# Designing a minibinder against a rhodanese-like domain

The site on this rhodanese-like domain-containing protein from Gammaproteobacteria mixes exposed hydrophobic side chains with arginines and acidic residues. A binder has to cover the greasy parts while leaving the charged groups access to water or a polar partner. All structures and outcomes here came from computation, with no binding measured.

Target sequence: MKIIGDDDVVFVDVREAGEITKNGKIRGAVHVPRGVLEFQIDPSSSMHNDVFSSGKKIIFYCASGGRSMLAAGVAAEMGLSDPVFLEGGFKAWEKAGGAIDRESE

Starting binder, the initial baseline: MNFFEEFDEEDIKDYLYGLTAWKVSRKTGIDSIKLREQIKEDFEDLVEFLIKEGLTLEEAYDEIYKIALERYQ

Modelled complex:
Amino acid sequence: MKIIGDDDVVFVDVREAGEITKNGKIRGAVHVPRGVLEFQIDPSSSMHNDVFSSGKKIIFYCASGGRSMLAAGVAAEMGLSDPVFLEGGFKAWEKAGGAIDRESE
Amino acid sequence: MNFFEEFDEEDIKDYLYGLTAWKVSRKTGIDSIKLREQIKEDFEDLVEFLIKEGLTLEEAYDEIYKIALERYQ
């Protein structure tokens, strides 16, 4: 049995692009701005993102948790299996020393 | 602590517009991207009123969805 790791889980960043530019994102996260979330989840949409049909565990996050909690709610309503959100968001990830992709440095 | 204290009003609006647009699109076949724009235009005042009245997210969604489904068919 393969040990669960990054290949089995994907973080989805629902923040605005400027927050990522300024502060970075969780390493390997897929950026899905809130305004297009439903279109990227919907497999019949021309904007569909394959991450949502990949079978991977989806963990939504934003800066502190609020928007990502609502995003997980939308995803569950649209039929995704067990979507969750990262409590405390990017701020908590950063405080805990989690791996981050940054544009500068 | 109540639901609306945890979320910015704009986050609540985005949730309501997006979910309603998707649900109505599934019932009517109308493009959900177009519907999201129309729902924002048509329902922003009602959504702000419902937030002020203290409805739960579920209650606000139920009211908006019912009206939107009748309007856009």

## The binder's scaffold and N-terminal loop

Y61→F was predicted to diminish binding. Binder Y61, in helix 3, had no lasting contact with the target, yet the design without its hydroxyl could not be placed confidently. The contacts did not explain this.

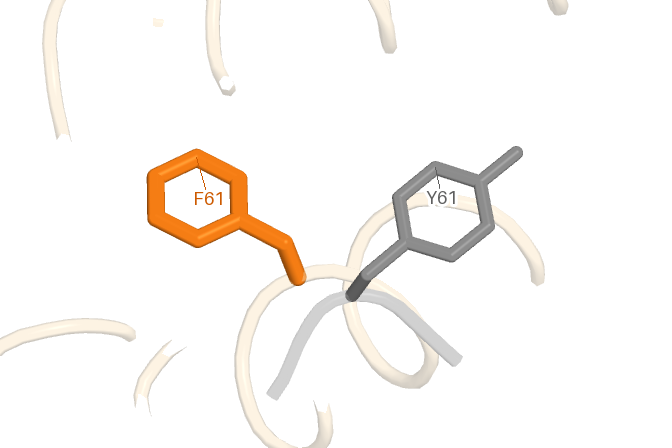
Y61→F overlaid on the baseline pose, with the old side chain gray, the new one orange and no target residue (blue in the close-ups) near enough to draw. In every panel, a dashed line is a polar contact in that particular model; the text counts only contacts that most of the models share.

F3→Y with F7→Q was predicted to be damaging. In the binder's loop, F3 had rested on target L70, and F7 on G66, M69 and L70. No reliable pose emerged, perhaps because the more polar replacements suited this hydrophobic patch poorly.

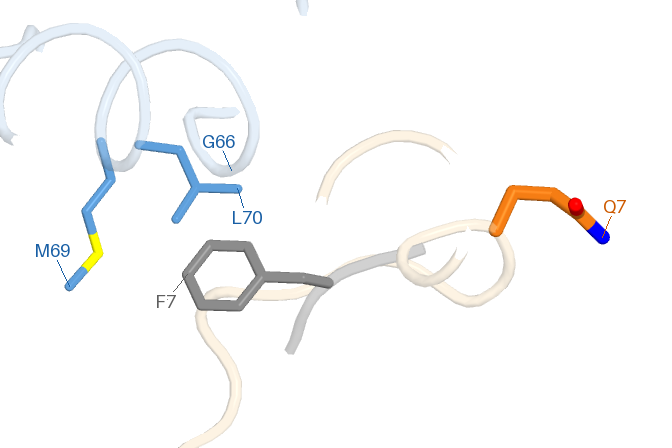
F7→Q overlaid on the baseline pose beside target G66, M69 and L70.

## Helix 1 and its neighbors

Together, L19→R, W22→F and K23→N were predicted to diminish binding. Binder L19 had lain against target E77, W22 had covered D42 and M78, and K23 had formed a salt bridge with E77. Arginine could in principle have replaced that charge pairing, but the design's placement was uncertain, and no single substitution could be blamed.

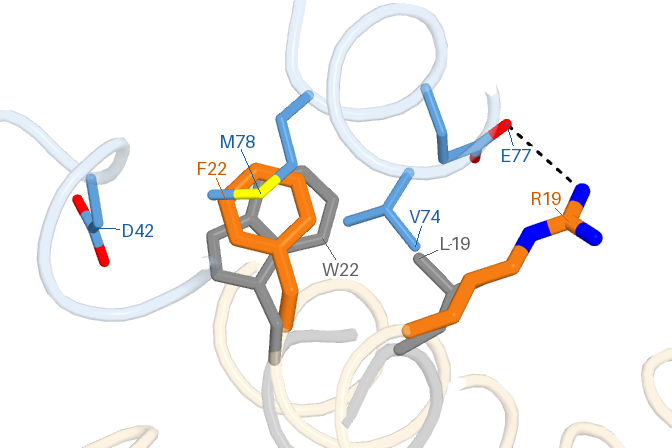
W22→F and L19→R near target D42, V74, E77 and M78.

The design combining F7→Y, Y15→H and I33→R was predicted to be damaging. All three binder positions had met hydrophobic target surface: F7 at M69 and L70, Y15 at L70 and V74, and I33, in helix 2, at F39 and M47. Added polarity may explain why no convincing pose formed.

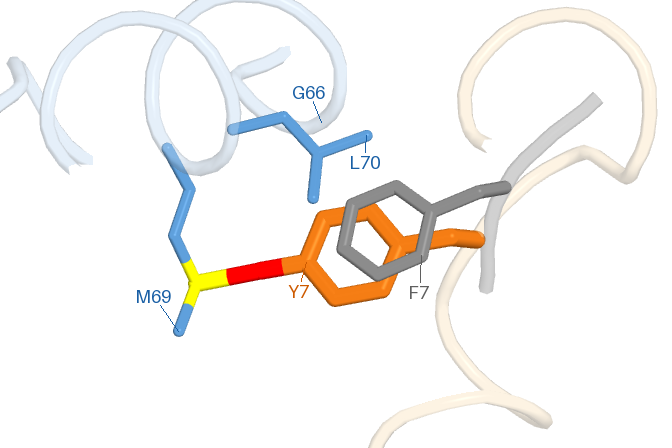
F7→Y beside target G66, M69 and L70.

Binding was predicted to diminish with D14→W, R36→W and L57→V. Binder D14 had packed against target R34, with a backbone hydrogen bond between them. Binder R36 had touched F39 while lying near the like charge of R34, and L57 had only grazed L70. The design removed that possible repulsion but lacked a dependable pose, perhaps because the tryptophans were too bulky.

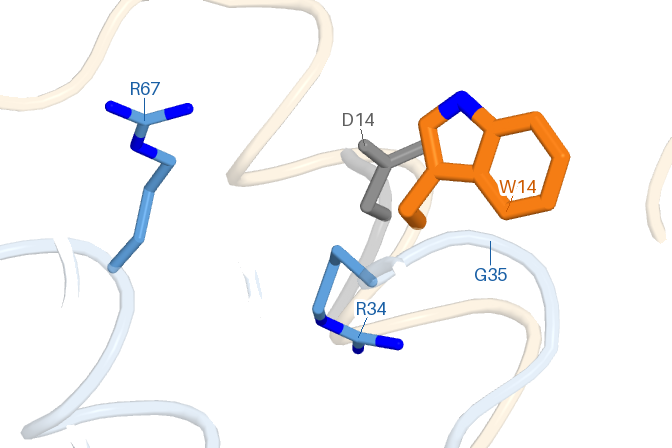
D14→W among target R34, G35 and R67.

D14→Q with W22→Y was predicted to boost binding, and this design became the baseline. Binder Q14 kept the packing and backbone hydrogen bond with target R34, while Y22 still covered D42 and M78. Elsewhere, binder K23 and R36 gained hydrogen bonds to the target backbone at E77 and G35, respectively. Tyrosine's smaller ring and hydroxyl may suit a spot shared by an acid and a methionine, although the two substitutions were never separated.

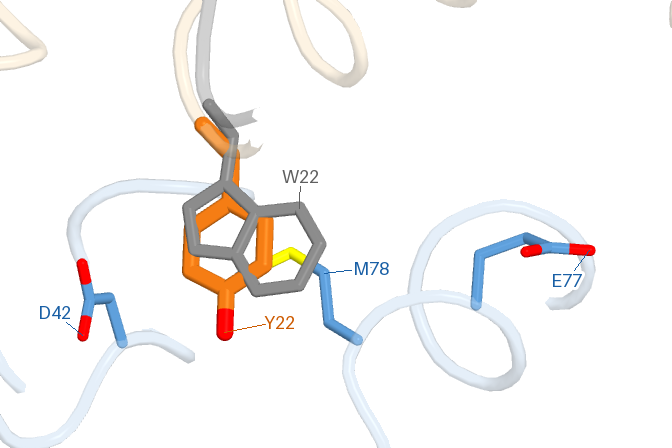
W22→Y beside target D42, E77 and M78.

Y22→L with I33→M was predicted to be severely damaging. The binder gave up its ring over target D42 and M78, along with the branched side chain against F39 and M47. Both replacements were hydrophobic, yet the pose became unreliable, suggesting that shape mattered too.

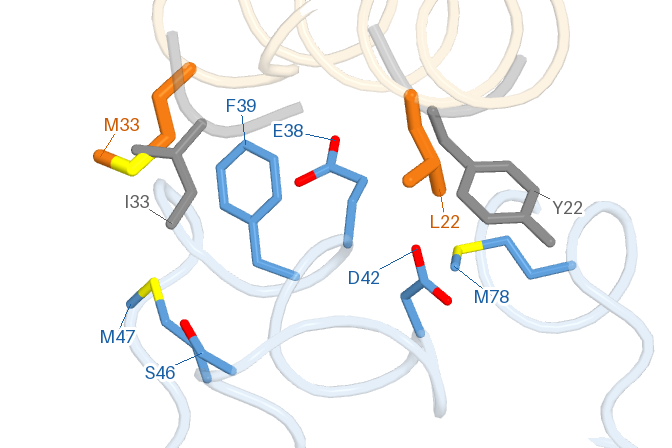
Y22→L and I33→M near target F39, D42, M47 and M78.

F7→R and Y22→I were together predicted to diminish binding sharply. The first put a charge where the binder had covered target M69 and L70, and the second removed the ring facing D42 and M78. Either could have accounted for the absence of a credible pose.

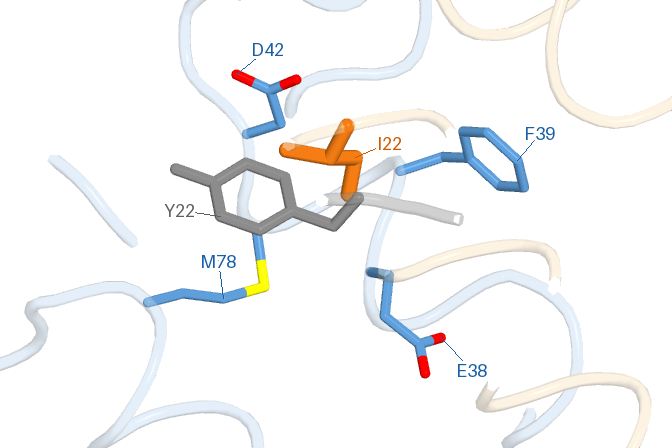
Y22→I near target E38, F39, D42 and M78.

The design with I12→M, Y15→A and I33→T was predicted to be highly damaging. Binder I12 had only brushed target L70, but Y15 had spanned L70, G73 and V74, and I33 had met F39 and M47. Alanine and threonine offer less nonpolar surface, a plausible reason why the design could not be placed with confidence.

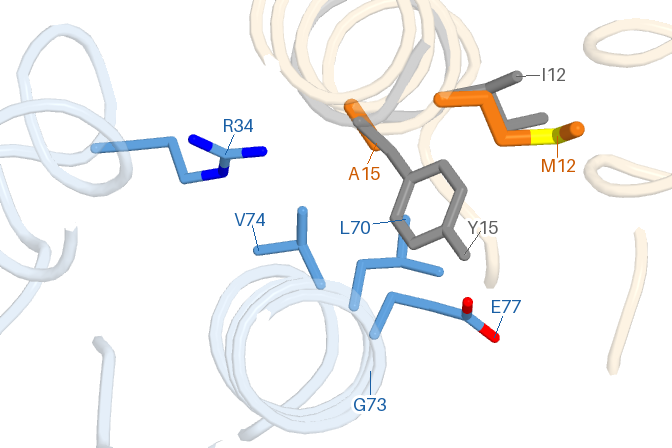
Y15→A and I12→M overlaid on the baseline pose near target L70, G73 and V74.

Though chemically conservative, D11→E with Q14→N was predicted to diminish binding greatly. Binder D11 had leaned on target R67, and Q14 on R34. One side chain grew by a methylene and the other lost one, leaving no trustworthy pose. Shortness at position 14 was an incomplete explanation, since the original aspartate had made the same contacts as glutamine.

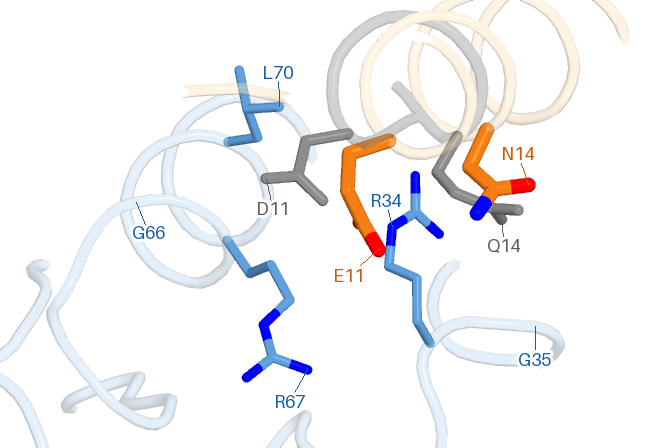
Q14→N and D11→E near target R34, G35 and R67.

## Helix 2 and the middle of helix 1

S32→M was predicted to be advantageous and entered the baseline. The binder's serine had scarcely reached target F39, whereas methionine packed against E38, F39 and D42. Because this substitution came alone, the gain could be assigned to it: the longer, nonpolar side chain probably covered surface that had been left open.

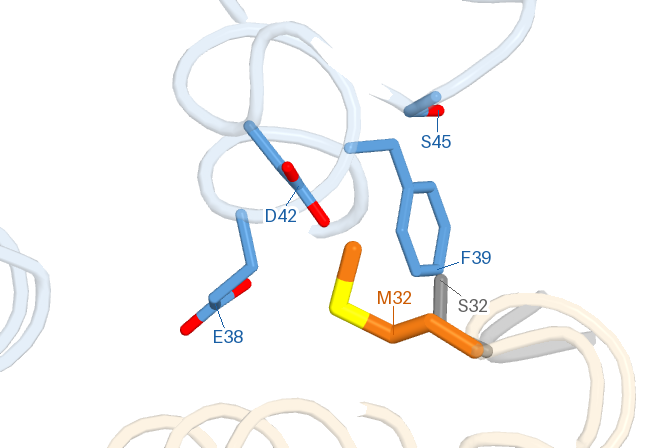
S32→M beside target E38, F39, D42 and S45.

Y15→V with G18→H was predicted to be very damaging. Valine offered less reach than the binder's tyrosine across target L70, G73 and V74, while histidine added bulk where G18 had just skimmed E38. Lost coverage, crowding or both may have left the pose unresolved.

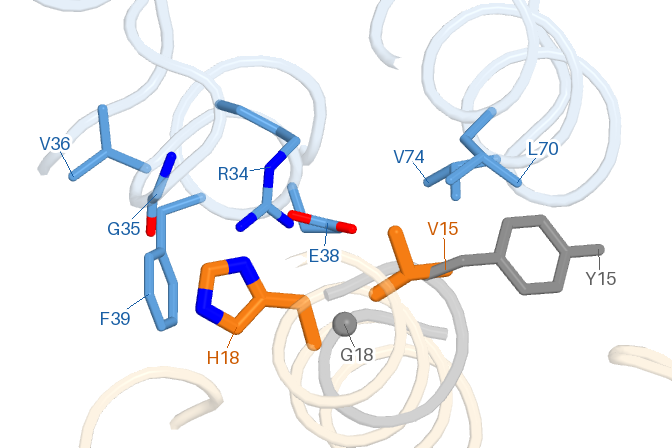
Y15→V and G18→H near target R34, E38, L70 and V74.

E53→Q was predicted to diminish binding. Neither side chain at this helix 2 position held a contact with the target, so the interface offered no explanation for the cost of removing the charge.

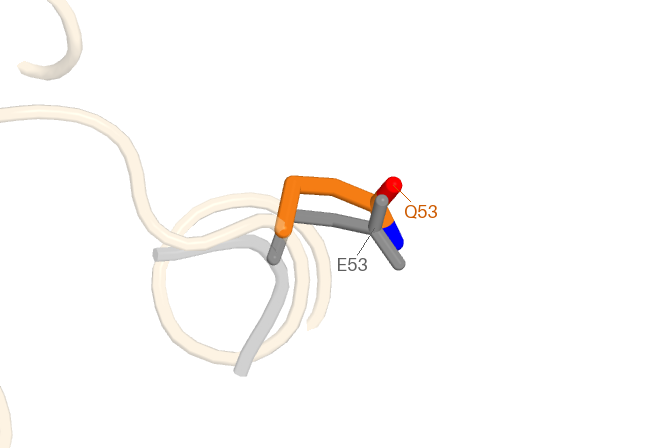
E53→Q, with no target residue close enough to draw.

F49→Y was predicted to be tolerated, leaving binding about the same. This binder position stayed off the interface with or without the hydroxyl, and the baseline kept phenylalanine.

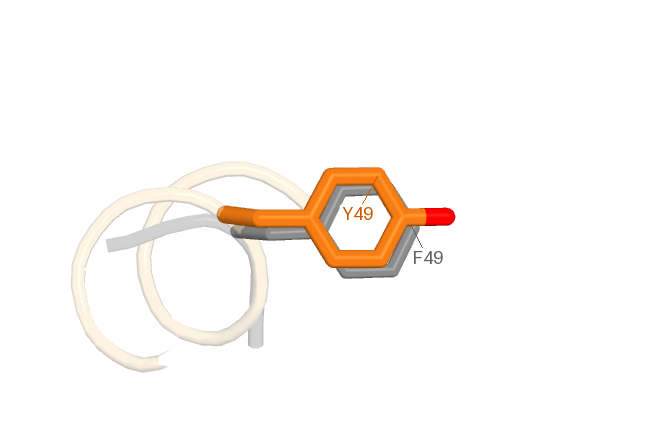
F49→Y, with no target residue within drawing range.

## The face opposite target V74 and E77

On its own, K23→N was predicted to diminish binding substantially. The binder's lysine had hydrogen-bonded to the backbone of target E77, but asparagine made no persistent contact, and binder L19 also lost its packing on V74. Lysine's reach, perhaps helped by its charge, appeared to secure this end of helix 1.

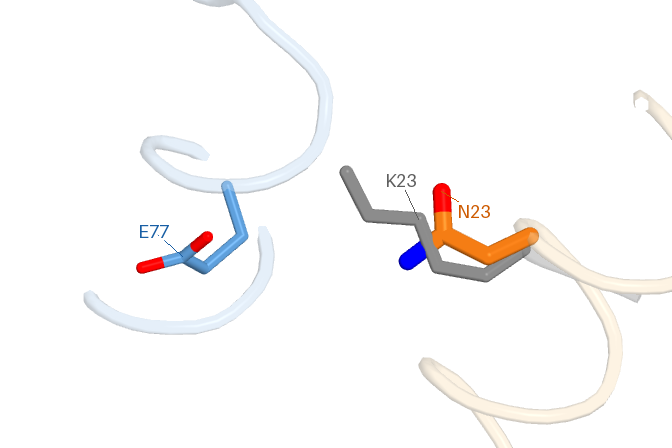
K23→N beside target E77.

Y15→F, K23→Q and L57→F were jointly predicted to be strongly damaging. The pose shifted, with binder F15 meeting target R34, L70, A71 and V74, and F57 settling on L70, G73 and V74. Binder L19 and Y22 also gained contacts with E38. However, Q23 only grazed E77 and M78, M32 lost E38 and D42, and I33 lost F39. The new packing apparently did not repay the lost hydrogen bond at position 23 and the looser hold of helix 2.

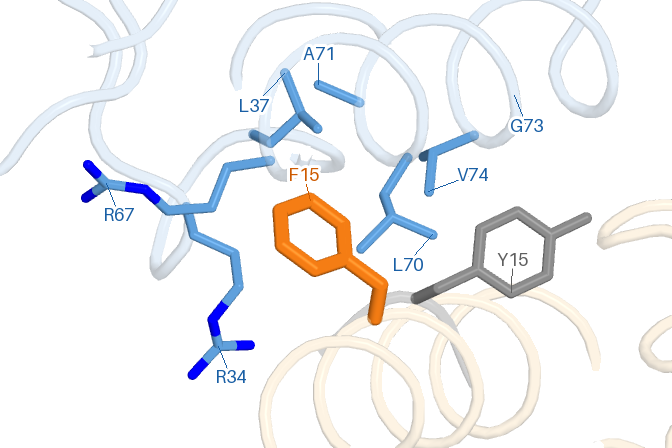
Y15→F among target R34, L70, A71 and V74.

## The target's F39 patch and the binder's outlying positions

E6→M, M32→I and V47→A were together predicted to boost binding, and all three passed into the baseline. Binder I32 retained target E38 and F39 but no longer reached D42, while positions 6 and 47 stayed off the interface. The contacts gave no clear reason for the gain or for crediting any one substitution.

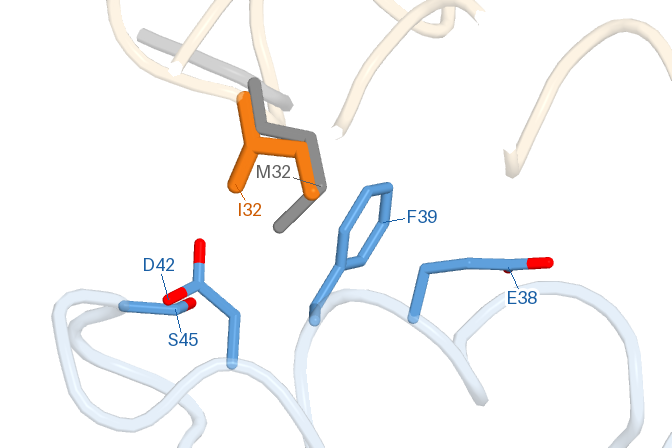
M32→I near target E38, F39, D42 and S45.

Q38→L with I67→A was predicted to be advantageous, giving a new baseline. Neither binder position, in helices 2 and 3 respectively, engaged the target steadily before or after. Leucine and alanine both favor helices, so an effect on the binder's own fold was possible but unproven.

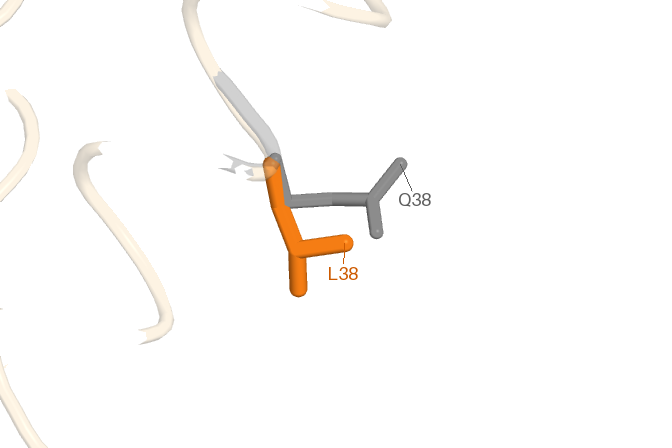
Q38→L, with no target residue near enough to show.

L16→F with I32→M was predicted to diminish binding. Binder position 16 remained clear of the target, and M32 regained D42. Binder K23 traded its hydrogen bond to the E77 backbone for a salt bridge, and Y15 lost G73. Binder R36 gained a hydrogen bond to the G35 backbone but came near the like charge of R34. Methionine at 32 had helped earlier relative to serine, and its part here could not be separated from that of F16.

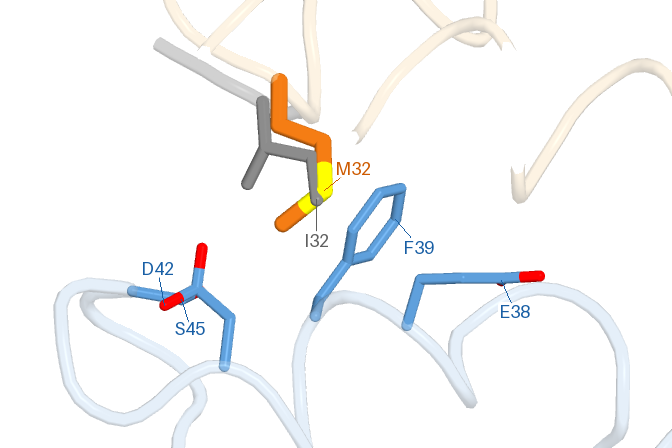
I32→M beside target E38, F39, D42 and S45.

## The complete interface

The best design overall carried E6→M, D14→Q, W22→Y, S32→I, Q38→L, V47→A and I67→A. It had a confidently modelled interface and was predicted to bind far better than the starting binder.

Final sequence: MNFFEMFDEEDIKQYLYGLTAYKVSRKTGIDIIKLRELIKEDFEDLAEFLIKEGLTLEEAYDEIYKAALERYQ

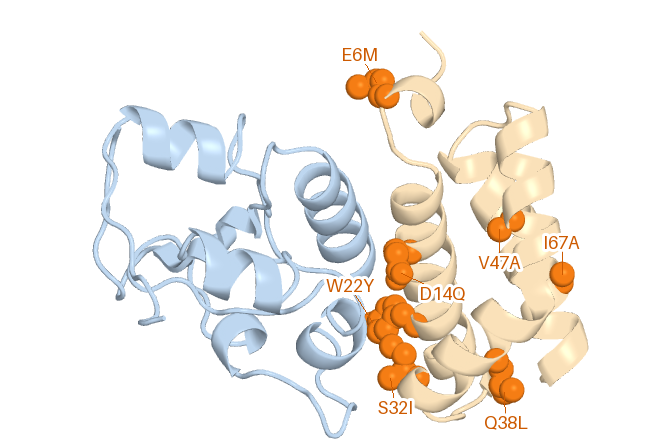
The final complex, with the target pale blue, the binder pale orange and side chains that differ from the start as orange spheres.

The predictions favored aromatic cover for the target's hydrophobic stretch from M69 to V74, supplied by binder F3, F7 and Y15, with L19 continuing onto V74 and E77. They also favored nonpolar bulk around target F39, from isoleucine or methionine at binder position 32 and isoleucine at 33, with R36 alongside.

At the charged parts of the site, the favored binder residues were D11 against target R67, Q14 against R34, Y22 over D42 and M78, and K23 reaching the E77 backbone. The clearest evidence, from single substitutions, supported a larger nonpolar side chain than serine at 32 and keeping lysine at 23.

The predictions argued against shorter, neutral side chains at 23. Less directly, since these changes came in combinations, they disfavored added polarity at 3, 7 or 33, loss of the rings at 15 or 22, and extra bulk at 18 or 57. Positions away from the target also affected predicted binding in both directions, so they should not be treated as free to change.